Reading a nanobody against a response regulator, one mutant at a time

The target is a two-component system response regulator from Rhodocyclales, possibly shown here as just one of its domains.

Target sequence: MSQTKTLTTERGTPLRLLVVVPEQEGESAVERHLARTAAPGCEVIGRAFTETQALHRYFQCVPDVVILDCAVVPEEPARLVGLLKRMAPGSCIIALVGAADSVAACAARALGADAVGLLDDLSGLLDKLAAADTV

Starting nanobody, the binder: QVKLEESGGGLVQAGGSLRLSCAASGRDFSNFAFGWFRQTPGKERELVAAIRRLGAGTHYADSVKGRFTISRDNAKSTVYLQMNSLKPEDTAVYYCAARETLTNQQYWGPGTQVTVSS

Residues are numbered sequentially along each chain. The structures are computed models, and whether each change helps or hurts binding is likewise a computed prediction that no experiment has checked.

True or false: Leu102 to Ser, in the binder's CDR3, makes it a weaker binder of the target? True, and by a large margin in the prediction, so the starting design remains the current lead. Leu102 packs against the target's Asp114; for Ser102 the model gives no reliable contacts. Serine is smaller and polar, so the likely loss is greasy bulk.

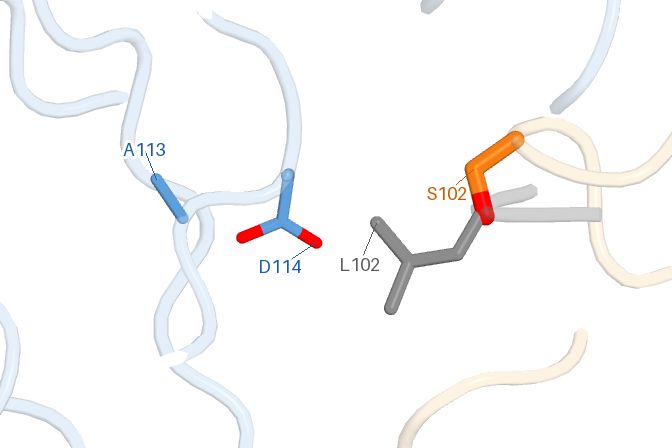
Leu102 to Ser laid onto the earlier design's pose, with the old side chain gray, the new one orange, and the target's Ala113 and Asp114 blue. Each close-up shows one of several predicted models, with close polar atoms joined by dashes; some don't hold up in repeat predictions, and the text doesn't count them.

Would Gly35 to Met, in CDR1, make the binder better? Probably not; it is predicted to be far worse, and the lead stands. Gly35 only grazes the target's Val135, and the mutant's contacts cannot be modelled with confidence. Glycine has no side chain and methionine has a long one, so crowding is a reasonable guess.

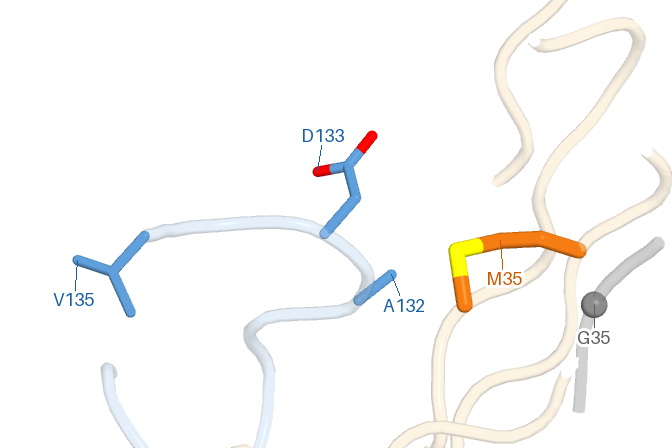
Gly35 to Met, with the target's Ala132, Asp133 and Val135.

Would you expect Ala50 to Leu, at the start of CDR2, to help this binder engage the target? No, it is predicted to hinder engagement, plainly though less drastically than the two mutants before it. The lead is unchanged. Ala50 also brushes Val135, and the model is unsure where Leu50 goes. Leucine suits a greasy neighbor in principle, so its extra size is the likelier problem.

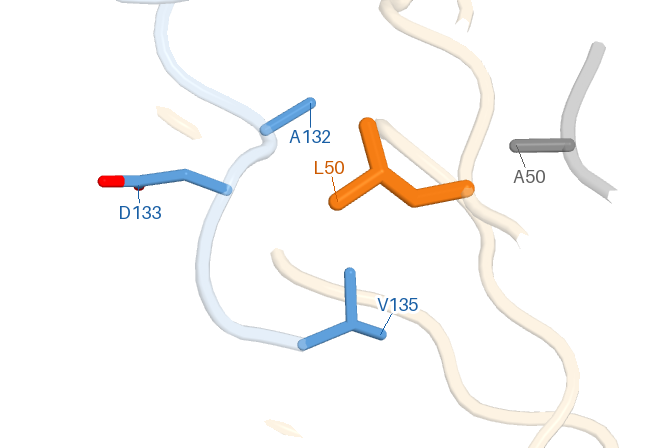
Ala50 to Leu, with the target's Ala132, Asp133 and Val135.

What's the binding verdict on a double mutant, Arg52 to Lys in CDR2 with Leu102 to Thr in CDR3? Unfavorable: much weaker binding is predicted, and the lead stays. Arg52 packs on the target's Asp133 and Leu102 on Asp114, but neither replacement has a trustworthy modelled contact. Lysine keeps the positive charge, while threonine gives up greasy bulk. Which of the two does the damage? The pair alone cannot say.

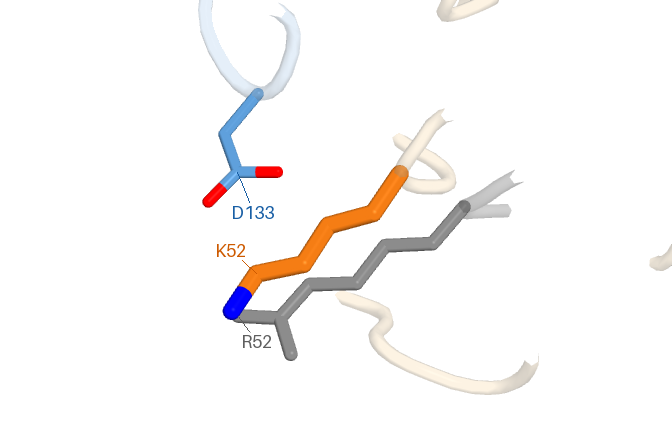
Arg52 to Lys, from the mutant that also carries Leu102 to Thr, with the target's Asp133.

So take Arg52 to Lys alone: is this variant a weaker or stronger partner for the target? Stronger, by prediction, and it becomes the current lead. Lys52 still packs on Asp133 and now its side chain also hydrogen-bonds to that residue's backbone, which may be what helps. The comparison also settles the previous question: with Lys52 in place, adding Leu102 to Thr is what turns the prediction bad.

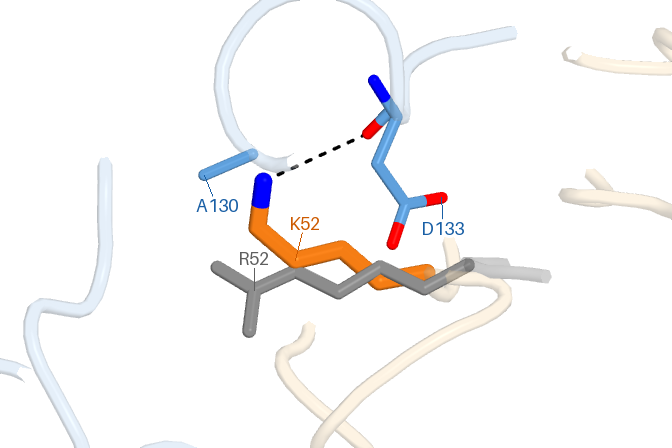
Arg52 to Lys as a single substitution, with the target's Ala130 and Asp133.

True or false: Leu54 to Met, in CDR2, makes the binder a weaker binder of the target? True, much weaker in the prediction, so the Lys52 design stays in the lead. Leu54 packs on the target's Cys92, and its backbone hydrogen-bonds to Asp133. No dependable contacts are modelled for Met54. Both side chains are greasy, so greasiness alone is apparently not enough; methionine's more flexible shape may fit less well.

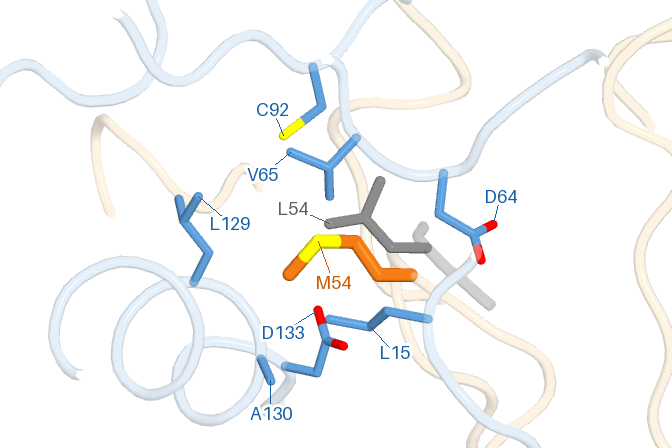
Leu54 to Met, with the target's Leu15, Asp64, Val65, Cys92, Leu129, Ala130 and Asp133.

Would Ser30 to Leu in CDR1, together with Arg53 to Ala in CDR2, make the binder better? Probably not; the double mutant looks far worse, and the lead holds. Ser30 merely grazes the target's Gly90. Arg53 does far more: it forms a salt bridge with Asp114 and hydrogen-bonds to the backbones of Gly90 and Ser91, despite sitting near the like-charged Lys85. Alanine cannot make that salt bridge, a probable part of the loss, though the pair leaves each share unknown.

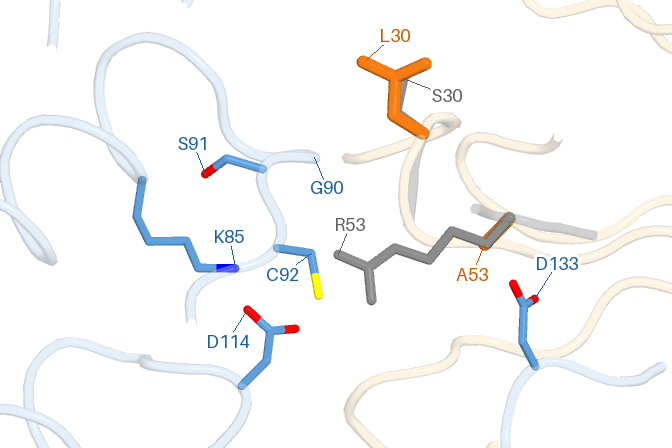
Ser30 to Leu and Arg53 to Ala laid onto the earlier design's pose, with the target's Lys85, Gly90, Ser91, Cys92, Asp114 and Asp133.

Would you expect Leu54 to Asp in CDR2, with Arg99 to Lys in CDR3, to help this binder engage the target? No, the prediction is a large setback, and the lead is kept. Arg99 hydrogen-bonds to the backbone of the target's Thr134 and packs on Thr134 and Val135, while Leu54 packs on Cys92. Neither new residue is placed reliably. Aspartate puts a negative charge near the target's Asp133, a plausible source of repulsion, but the two effects are not separated.

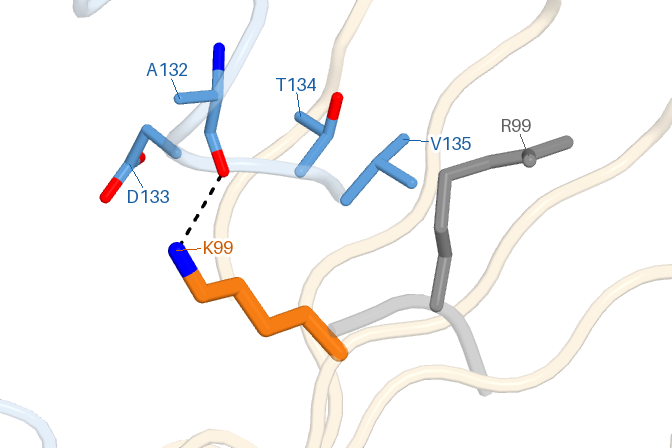
Arg99 to Lys, from the mutant that also carries Leu54 to Asp, with the target's Ala132, Asp133, Thr134 and Val135.

What's the binding verdict on His59 to Thr in CDR2 with Arg99 to Tyr in CDR3? Unfavorable, with much weaker binding predicted; the lead does not change. His59 packs on the target's Leu7 and hydrogen-bonds to the backbone of Thr8, and Arg99 holds the Thr134 and Val135 stretch. The new contacts are too uncertain to read. Tyrosine lacks arginine's charge and threonine is smaller than histidine, so either could contribute.

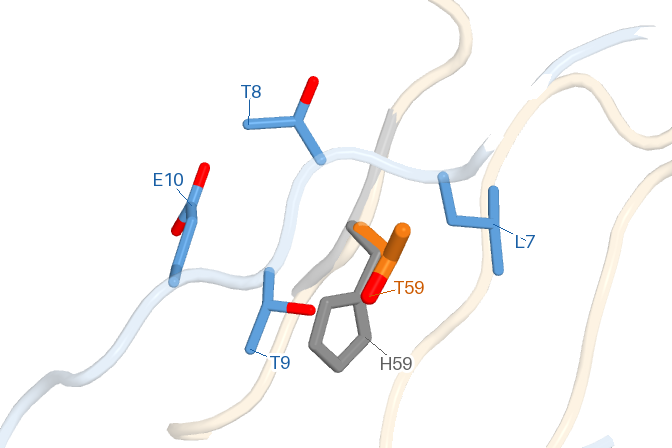
His59 to Thr, from the mutant that also carries Arg99 to Tyr, laid onto the earlier design's pose, with the target's Leu7, Thr8, Thr9 and Glu10.

Is the Phe34 to Leu variant, changed in CDR1, a weaker or stronger partner for the target? Stronger, it appears from the prediction, and it takes over as the current lead. Residue 34 only skims Val135 before and after, but the neighboring Ala33 now packs on Val135. Leucine is smaller and still greasy, which may let the neighbor settle; the contacts offer no firmer reason.

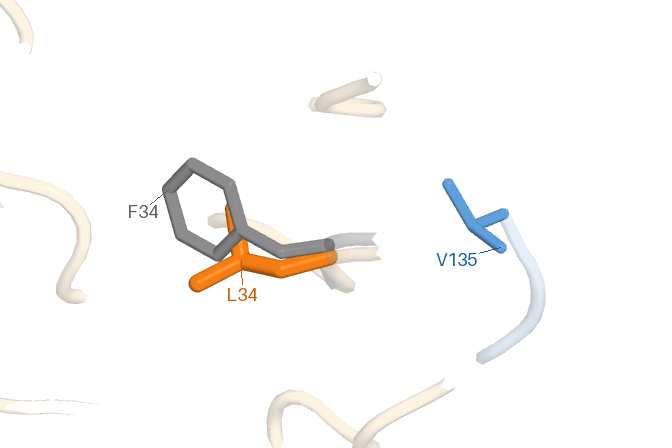
Phe34 to Leu, with the target's Val135.

True or false: Leu34 to Gly in CDR1, with Ala97 to Phe beside CDR3, makes the binder a weaker binder of the target? True, far weaker by prediction, so Leu34 stays in the lead. Phe97 gains packing on Val135, as does Ala50, and Thr101 gains packing on Asp133. Yet Ala33 loses its packing on both Thr134 and Val135. Glycine removes the greasy side chain at 34, which may unsettle Ala33, but the bulky Phe97 could be just as responsible.

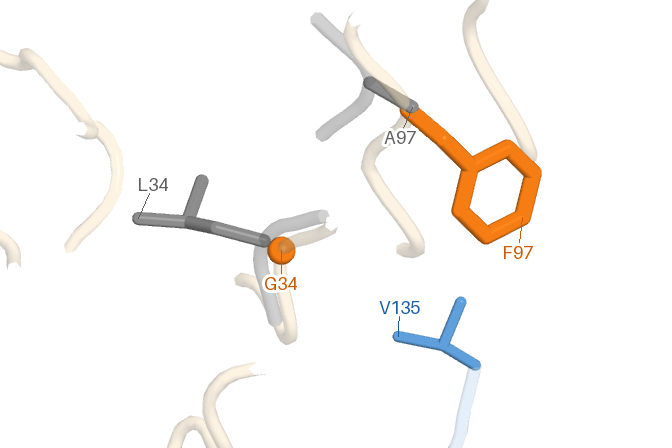
Leu34 to Gly and Ala97 to Phe, with the target's Val135.

Would Arg99 to Lys and Leu102 to Phe, both in CDR3, make the binder better? Probably not; it is predicted to be far worse, and the lead remains. This may surprise you, because Phe102 packs on Asp114, Ala115, Leu125, Lys128 and Leu129, where Leu102 touches only Asp114. Lys99 even keeps the hydrogen bond to Thr134's backbone. But the whole pose shifts, and Ala33 loses Val135 while His59 loses Glu10. The larger aromatic ring may force that move, though the contacts alone do not explain so large a drop.

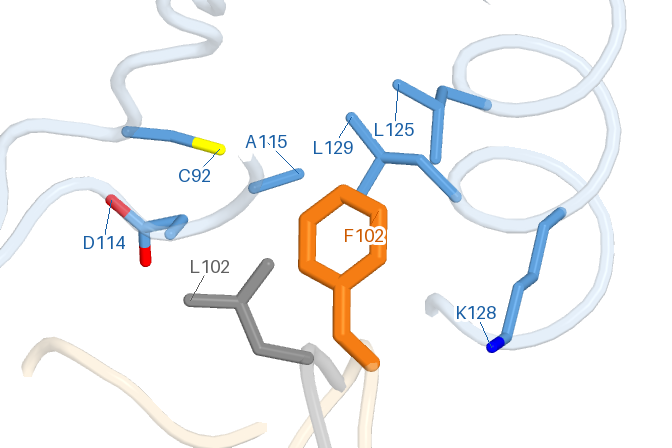
Leu102 to Phe, from the mutant that also carries Arg99 to Lys, with the old binder laid onto the new pose and the target's Cys92, Asp114, Ala115, Leu125, Lys128 and Leu129.

Would you expect Arg53 to Lys with His59 to Gln, both in CDR2, to help this binder engage the target? No, engagement is predicted to suffer badly, and the lead stands. Lys53 keeps the salt bridge with Asp114 but loses the hydrogen bond to Ser91's backbone and the packing on Cys92. Gln59 loses His59's hydrogen bonds and packing at Glu10, keeping only light touches on Leu7, Thr8 and Thr9. Positive charge at 53 is therefore probably not sufficient by itself, though the loss at 59 clouds the reading.

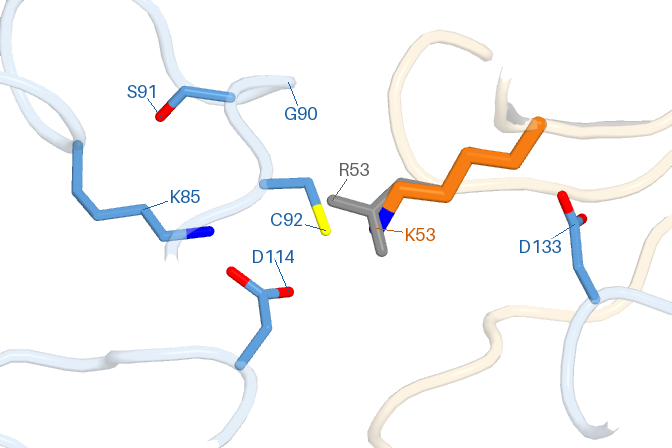
Arg53 to Lys, from the mutant that also carries His59 to Gln, with the target's Lys85, Gly90, Ser91, Cys92, Asp114 and Asp133.

What's the binding verdict on Arg53 to Gln in CDR2 with Thr101 to Ser in CDR3? Unfavorable: a large loss of binding is predicted, and the lead is retained. Thr101 only grazes Ala132 and Asp133, and the mutant's own contacts are not modelled reliably. Glutamine is uncharged, so it cannot keep Arg53's salt bridge with Asp114; that is the likelier cause, not a proven one.

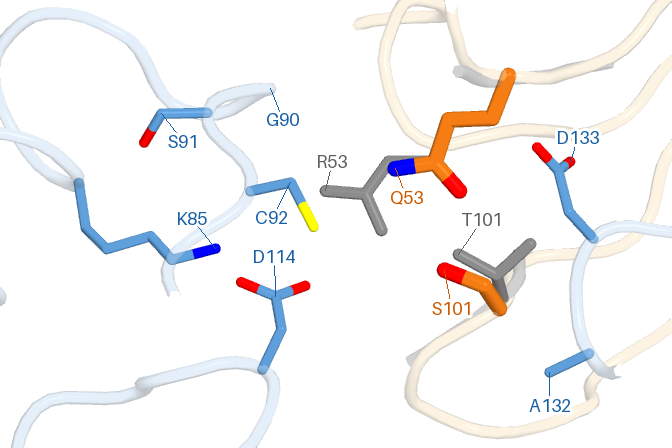
Arg53 to Gln and Thr101 to Ser laid onto the earlier design's pose, with the target's Lys85, Gly90, Ser91, Cys92, Asp114, Ala132 and Asp133.

Is the variant with Ser30 to Gly and Asn31 to Gly, neighbors in CDR1, a weaker or stronger partner for the target? Stronger, according to the prediction, and it becomes the current lead. Both original residues lie at the fringe, Ser30 grazing Gly90 and Asn31 grazing Pro89 and Gly90. The glycines still graze Gly90, and only the touch on Pro89 goes. These contacts do not explain the gain, nor does the pair show which glycine matters.

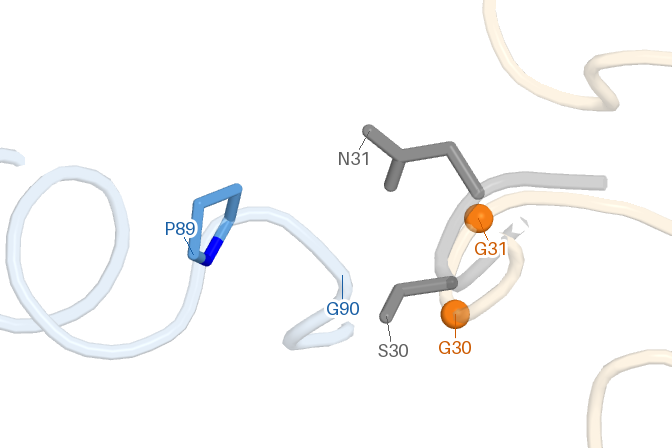
Ser30 to Gly and Asn31 to Gly, with the target's Pro89 and Gly90.

True or false: Ala33 to Gly in CDR1, with Thr58 to Trp in CDR2, makes the binder a weaker binder of the target? True, much weaker as predicted, so the double-glycine design keeps the lead. Ala33 packs on Thr134 and Val135; Gly33, without a side chain, only grazes them. Trp58 packs on the target's Arg11 but loses the backbone-to-backbone hydrogen bond Thr58 makes there. Either loss could matter, and the pair does not separate them.

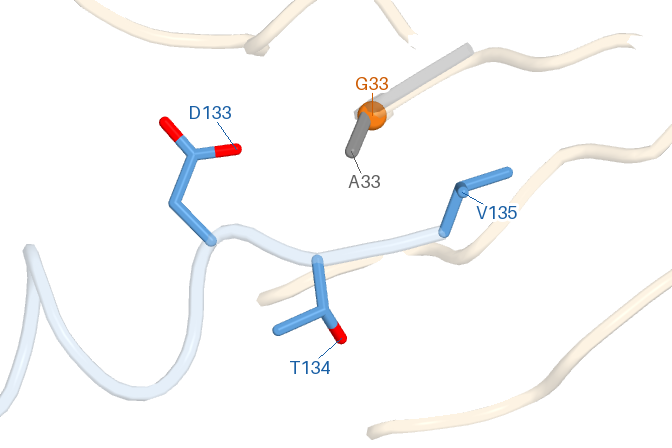
Ala33 to Gly, from the mutant that also carries Thr58 to Trp, with the target's Asp133, Thr134 and Val135.

The best design overall therefore carries Ser30 to Gly, Asn31 to Gly, Phe34 to Leu and Arg52 to Lys, and is predicted to bind far better than the starting nanobody.

Final binder: QVKLEESGGGLVQAGGSLRLSCAASGRDFGGFALGWFRQTPGKERELVAAIKRLGAGTHYADSVKGRFTISRDNAKSTVYLQMNSLKPEDTAVYYCAARETLTNQQYWGPGTQVTVSS

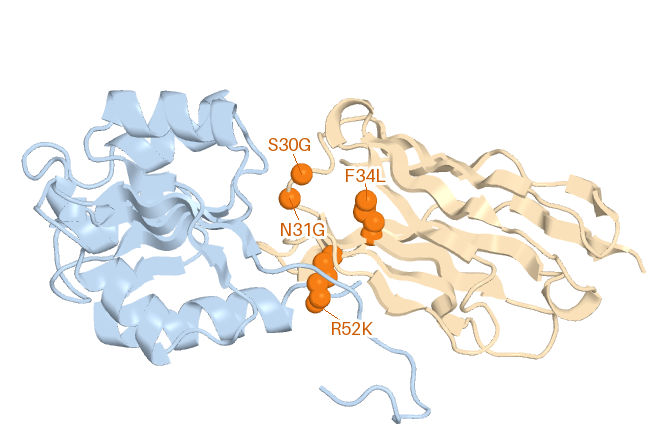
The whole final complex, with the target pale blue, the binder pale orange, and the side chains that differ from the start as orange spheres.

What, then, does this target want from a binder? The predictions favor positive charge in CDR2. Lysine is preferred to arginine at 52, where the final model has it packing on Asp133 and forming a salt bridge with Glu10. At 53 they favor keeping arginine, which reaches Asp114 and the backbones of Gly90 and Ser91; alanine, lysine and glutamine all came with losses, but always beside a second substitution. At 54, leucine is favored over methionine, and aspartate looks unwise, though it was tried only in a pair.

Around Val135, the predictions favor small or modest greasy side chains: alanine at 33 and 50, leucine at 34, and glycine kept at 35. Added bulk at 35 or 50 is best avoided. In CDR3 they favor leucine at 102 over serine or threonine, and phenylalanine fared badly alongside a change at 99. Arginine at 99 and histidine at 59 are sensible to keep, with less certainty, since neither was tested alone. At the CDR1 fringe, glycines at 30 and 31 are favored as a pair, for reasons the contacts leave open.